A tryptophan on a loop of an ABC transporter substrate-binding protein from Pseudomonadota marked this site, with a phenylalanine, a methionine and several charged side chains nearby. The binder was a helical miniprotein of 73 residues. All structures and effects here came from a prediction model and may not reflect real binding.

Target sequence: MTPSSCAISLQGIHYAFAGNTVLNALDLKVESGEVVALLGPSGCGKSTLLKLLAGLLQPQRGEIYFGSQRVASANSMLPPEQRDLGMVFQDYALWPHMSVAQNVDFPLRMRKIPLSERQLRVRTALDRVGLTEMANRKPSDLSGGQQQRVALARAIVAGPQILLFDEPLSNLDSELRETLCREIAGLLRQSGTTAVYVTHDRHEAELLADRIVHLSFGAVSAIRTVTSSSGKST

Starting binder: MKEKIEELKKELEKLAKELGDEDAKFLAEMIKQELESVESAKKLVKISLGSGGVNVPAVRGAIKSLREIAKEE

The binder's second helix lay along target W95, H97, M98, F106 and R109, while its third reached from L56 and F89 to W95 and R154. Each step was compared with the parent sequence, the best design up to that point.

The opening step was Q33R, at a second-helix glutamine that grazed target H97. Binding was evaluated for this substitution and was predicted to be neither helped nor hurt. The arginine lay against H97 and hydrogen-bonded to it, but binder V45 and V56 lost their contacts, perhaps cancelling the gain.

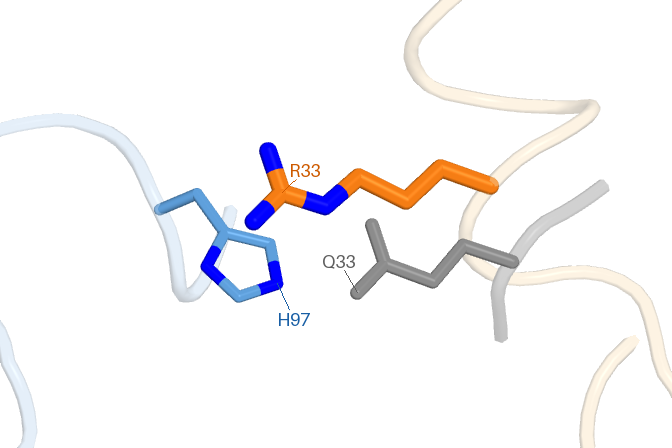
Q33R beside target H97, with the old side chain gray, the new one orange and target residues blue. The close-ups each come from a single predicted structure, whose polar contacts are dashed; the text follows the consensus of the predictions, so the two can differ.

G20E replaced a loop glycine with no lasting target contact. Relative to the parent sequence, predicted binding was unchanged. The glutamate found no partner either, and presumably faced solvent.

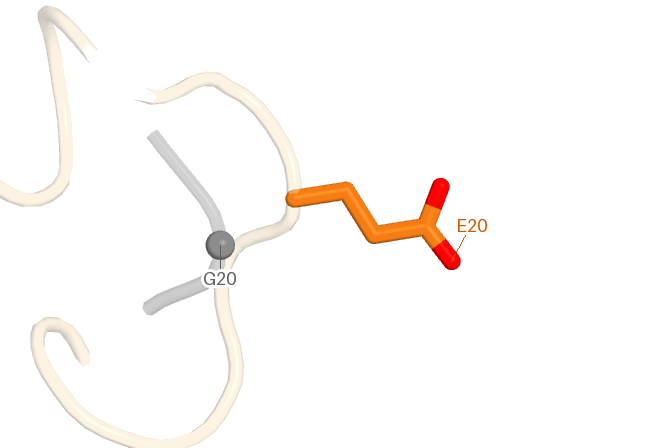
G20E, with no target residue close enough to draw.

Next came G50D with G53N. In the third helix, G50 made a backbone hydrogen bond to target R154, and loop residue G53 brushed E81 and M110. All told, the variant was predicted to bind far more weakly, and it could not be placed reliably. A carboxylate crowded against target M87 and F89 could have been costly, though the asparagine may have contributed.

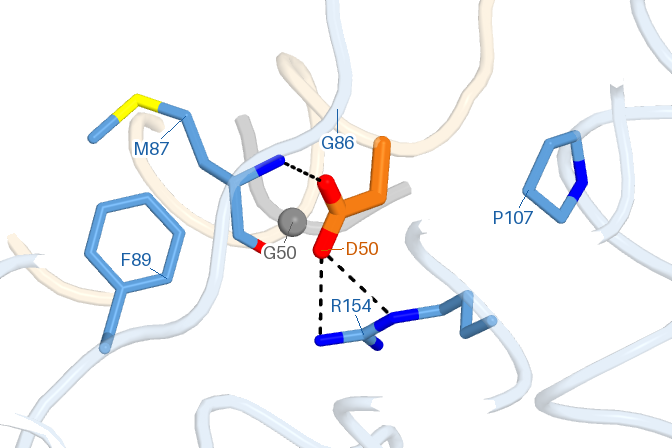
G50D with target M87, F89, P107 and R154.

I47F was paired with V54A. Third-helix I47 rested on target A93, L94 and W95, while loop residue V54 only skimmed E81 and M110. Evaluated together, the substitutions hurt predicted binding badly. The phenylalanine reached W95 and F106 but left A93 and L94, and the alanine kept only a faint touch on E81. Losing that seat on the target loop may have mattered, though neither substitution was isolated.

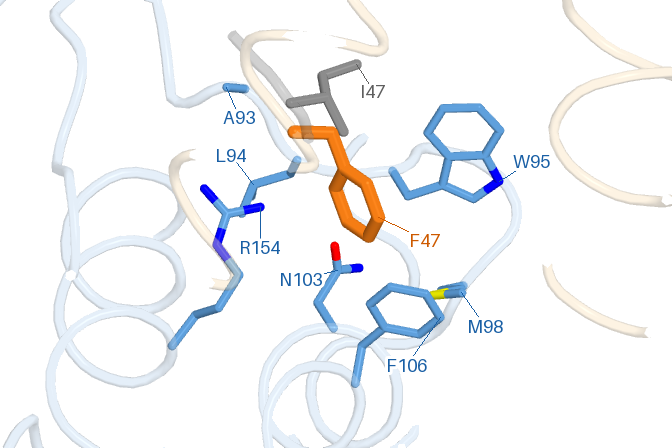
I47F with target A93, L94, W95 and F106.

L49A shortened a third-helix leucine lying against target L56, P80, M87 and F89. The computed binding stayed level with the parent's. Alanine retained only L56, so this broad hydrophobic contact apparently contributed less than its extent suggested.

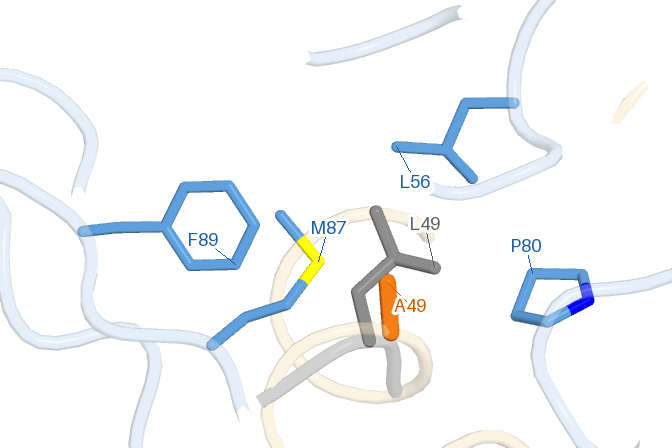
L49A with target L56, P80, M87 and F89.

I47L, at the seat on target A93, L94 and W95, came with K71R, at a fourth-helix lysine that grazed L56. Overall, this variant was expected to bind much more weakly. No dependable arrangement emerged. Leucine's different branching may have fitted the loop poorly, but the arginine could not be excluded as a cause.

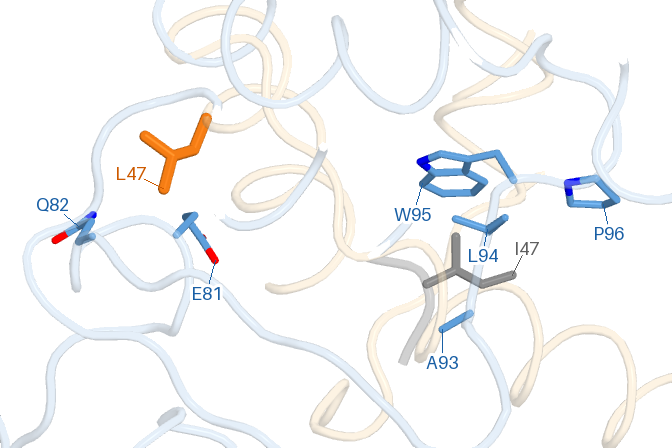
I47L overlaid on the parent's pose, with target A93, L94, W95 and P96.

V38I enlarged a third-helix valine that stayed clear of the target. On evaluation, it made no real difference to predicted binding. The isoleucine also made no steady contact, as might be expected of a conservative change outside the interface.

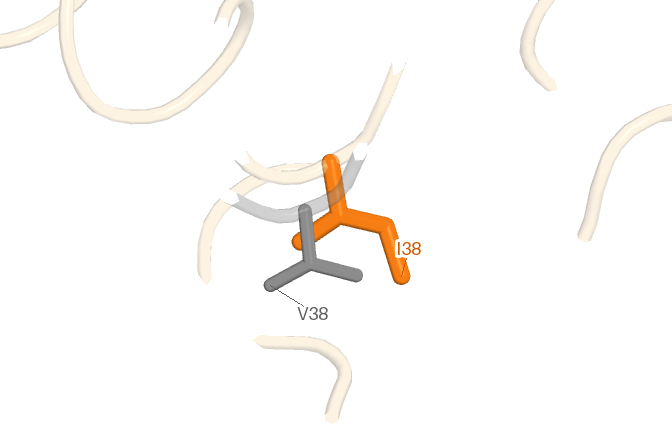
V38I, with no target residue within drawing range.

The following step combined L27I and G50L. Second-helix L27 touched target W95 and F106, and G50 held the backbone bond to R154. Modelled binding weakened relative to the parent sequence. The isoleucine traded both aromatics for M110, while the leucine lost the R154 bond and only brushed M87. Either loss could have been responsible.

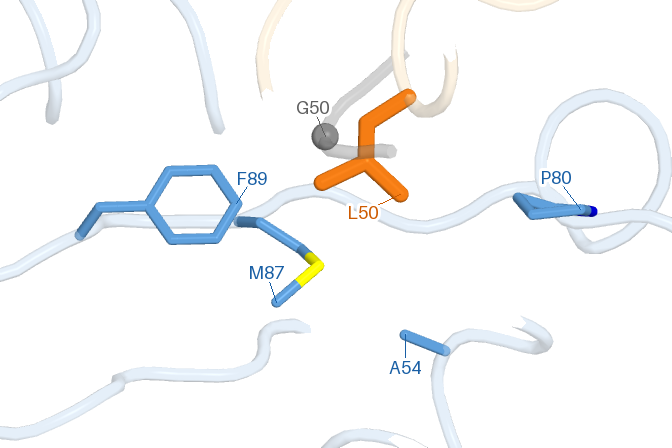
G50L with target A54, P80, M87 and F89, the old binder overlaid on the new pose.

I47K alone put a charge where isoleucine had met target A93, L94 and W95. In sum, the variant was predicted to bind far more weakly. Its placement was uncertain, most likely because a flexible, charged side chain was a poor substitute on this nonpolar patch.

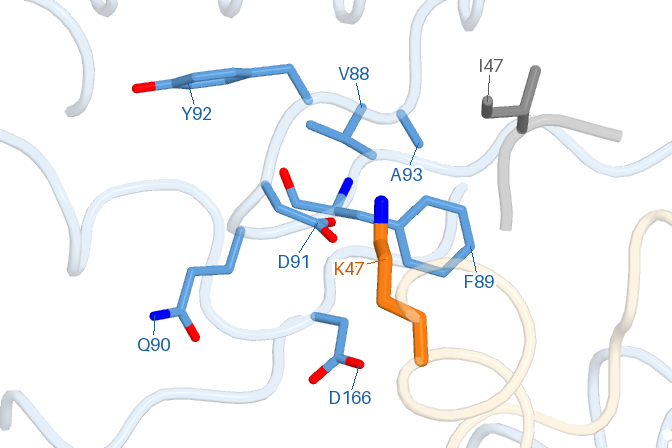
I47K overlaid on the parent's pose, with target F89, D91, Y92 and A93.

D23E lengthened the second-helix aspartate that formed a salt bridge with target R109, and K71E reversed the charge of the lysine near L56. When evaluated, the pair hurt predicted binding. E23 kept the bridge and also reached K112, while E71 had no steady contact. These contacts did not explain the decline.

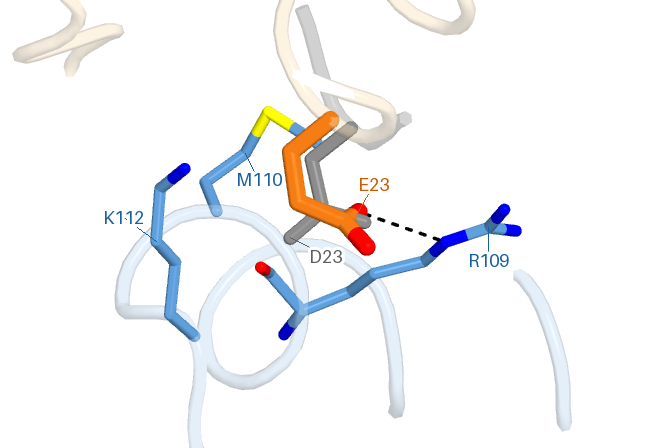
D23E with target R109, M110 and K112, the old binder overlaid on the new pose.

K71E appeared again with G53D, so both substitutions fell on marginal contacts, K71 with target L56 and G53 with E81 and M110. The prediction was for weaker binding than the parent's. D53 gained a salt bridge to R111, but E71 sat clear of the target and binder V45 lost L56. K71E, shared with the previous step, was a suspect, as was the loss of glycine's flexibility in the loop.

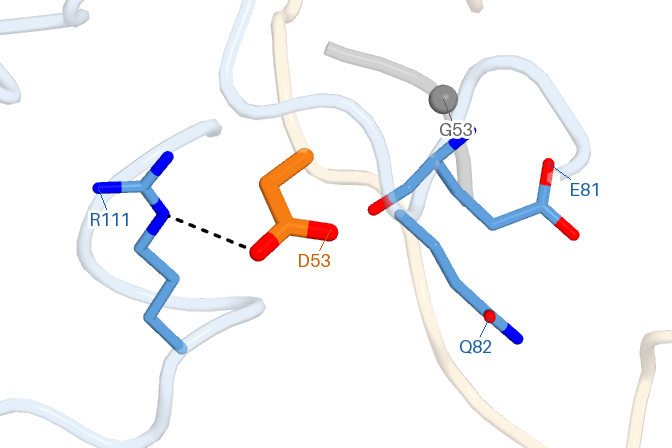
G53D with target E81, Q82 and R111, the old binder overlaid on the new pose.

I47Y and S48F placed aromatics side by side in the third helix, where I47 had touched target A93, L94 and W95 and S48 had no lasting partner. On balance, the variant was predicted to bind no differently. Tyrosine kept the isoleucine's contacts and added P96, and phenylalanine met W95 and F106. A large ring was therefore tolerable at 47, perhaps because it stayed on A93 and L94, or because F48 compensated.

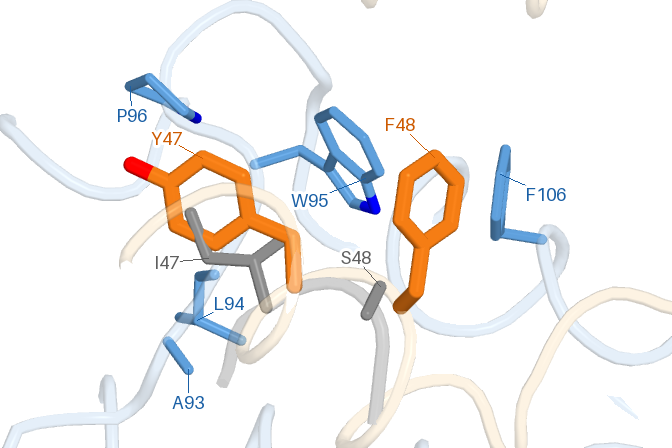
I47Y and S48F with target A93, L94, W95, P96 and F106.

V45F and G50W enlarged the third-helix valine on target L56 and the glycine bonded to R154. Evaluation of this pair predicted a loss of binding. F45 still touched L56, and W50 lay against M87, F89 and R154, but the backbone bond vanished and the binder shifted. The tryptophan seemed to displace binder L49 from M87 and F89, suggesting little spare room there.

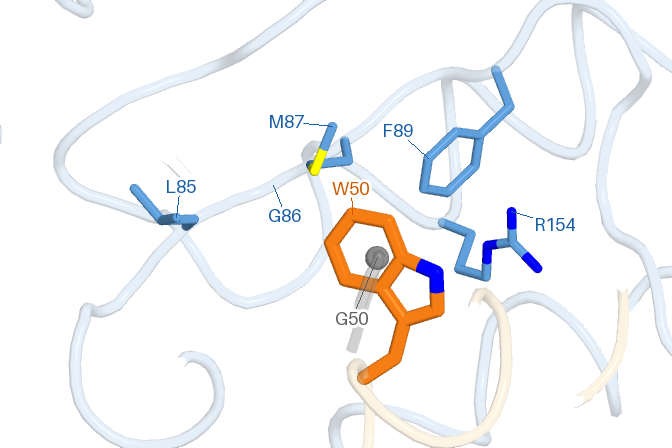
G50W with target M87, F89 and R154, the old binder overlaid on the new pose.

V54T added a hydroxyl at the loop position skimming target E81 and M110. Against the parent sequence, computed binding was essentially unchanged. Threonine touched the same residues just as lightly, probably because it has nearly the shape of valine.

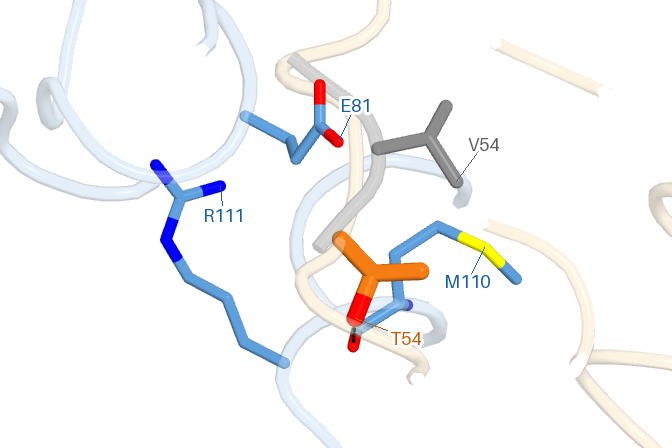
V54T with target E81, M110 and R111, the old binder overlaid on the new pose.

D23Q removed the charge that paired with target R109. All told, this variant was predicted to bind more weakly. Glutamine hydrogen-bonded to the R109 backbone and touched M110, which apparently did not repay the lost salt bridge. Its extra length, shared with the earlier glutamate, may also have been unfavorable.

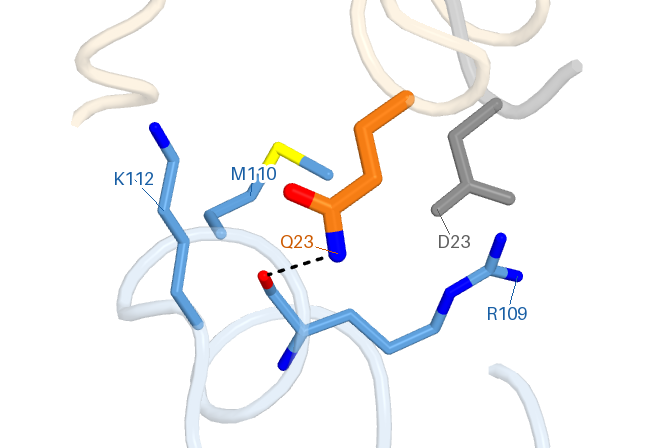
D23Q with target R109, M110 and K112.

Q33R, at the glutamine grazing target H97, returned alongside K43F, at a third-helix lysine without a steady contact. The pair was evaluated and predicted to help binding, and it became the parent sequence. R33 again bonded to H97, and F43 settled on A93. Since Q33R alone had been neutral, the gain probably came from the phenylalanine covering more of the nonpolar loop, alone or together with the arginine.

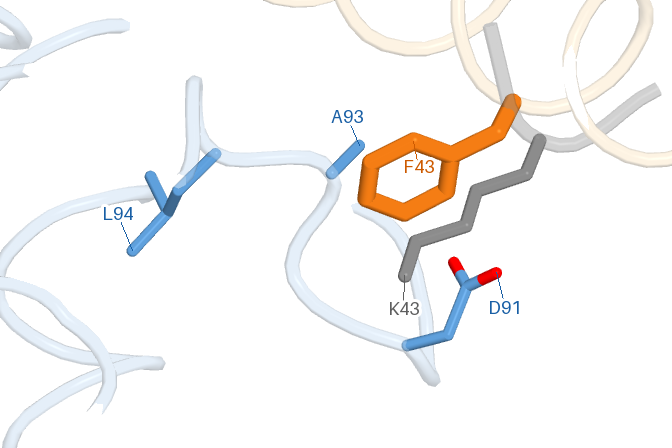
K43F with target D91, A93 and L94.

M30S shortened a second-helix methionine that now touched target W95 and M98. Predicted binding improved on the new parent, and the substitution was kept. Serine stayed against W95 and hydrogen-bonded to H97 as R33 lost its own bond there. Binder E34 also closed on H97 and F43 on P96, suggesting that the smaller side chain let the target loop nestle closer.

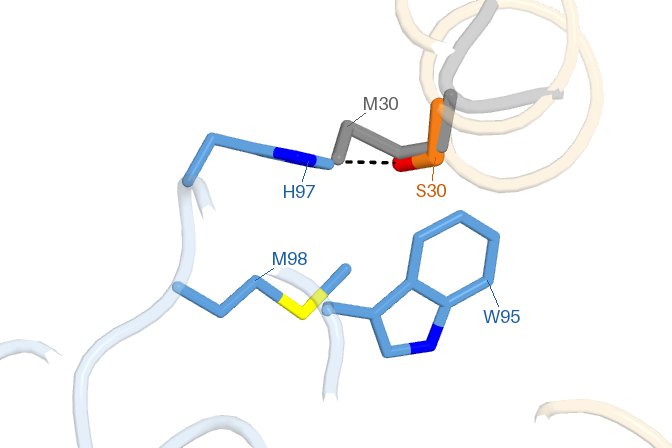
M30S with target W95, H97 and M98.

I31L and S48L changed a second-helix isoleucine that grazed target W95 and the third-helix serine that lacked a partner. Taken together, they gave a variant expected to bind more strongly, and both were carried forward. L31 rested properly on W95, while L48 lightly touched W95 and F106. Fuller burial of the tryptophan was a plausible reason, though the credit could not be divided.

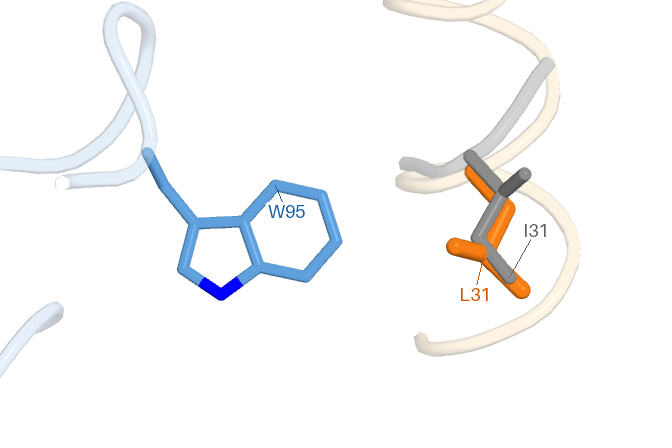
I31L with target W95.

That variant was the best overall, carrying M30S, I31L, Q33R, K43F and S48L. It was predicted to bind far better than the starting design, with a confidently modelled interface.

Final binder: MKEKIEELKKELEKLAKELGDEDAKFLAESLKRELESVESAKFLVKILLGSGGVNVPAVRGAIKSLREIAKEE

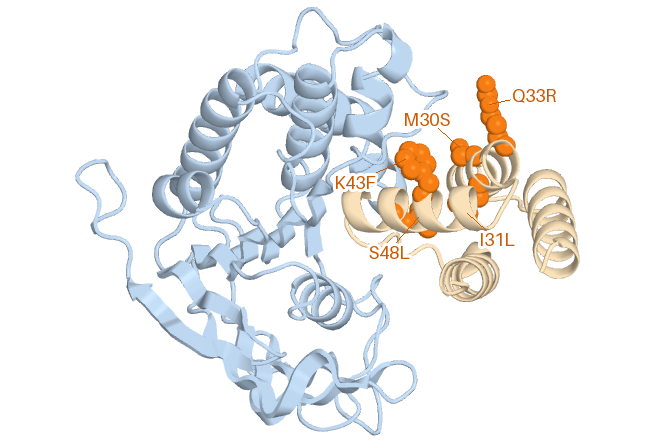
The final complex, with the target pale blue, the binder pale orange and the changed side chains as orange spheres.

For this target, the predictions favored hydrophobic cover for the loop around W95, supplied by binder F43, L44, I47 and L31, with L27 and F26 on neighboring F106. Position 47 appeared to need a largely nonpolar side chain seated on target A93 and L94. Lysine there was strongly disfavored, and even leucine and phenylalanine fared badly in their pairings. Near target H97, a small polar residue at 30 was preferred to methionine, with R33 and E34 alongside.

At the edges, the predictions favored a short acidic side chain at 23 facing target R109 and K112, and the binder retained salt bridges from K46 to target D91 and from R67 to E81. Glycine was the safest choice at 50, where its backbone met target R154. Every variant that replaced G50, G53 or K71 was predicted to bind more weakly, although each carried a second substitution. Binder positions 20, 38, 49 and 54 each tolerated the single substitution tried there on its own.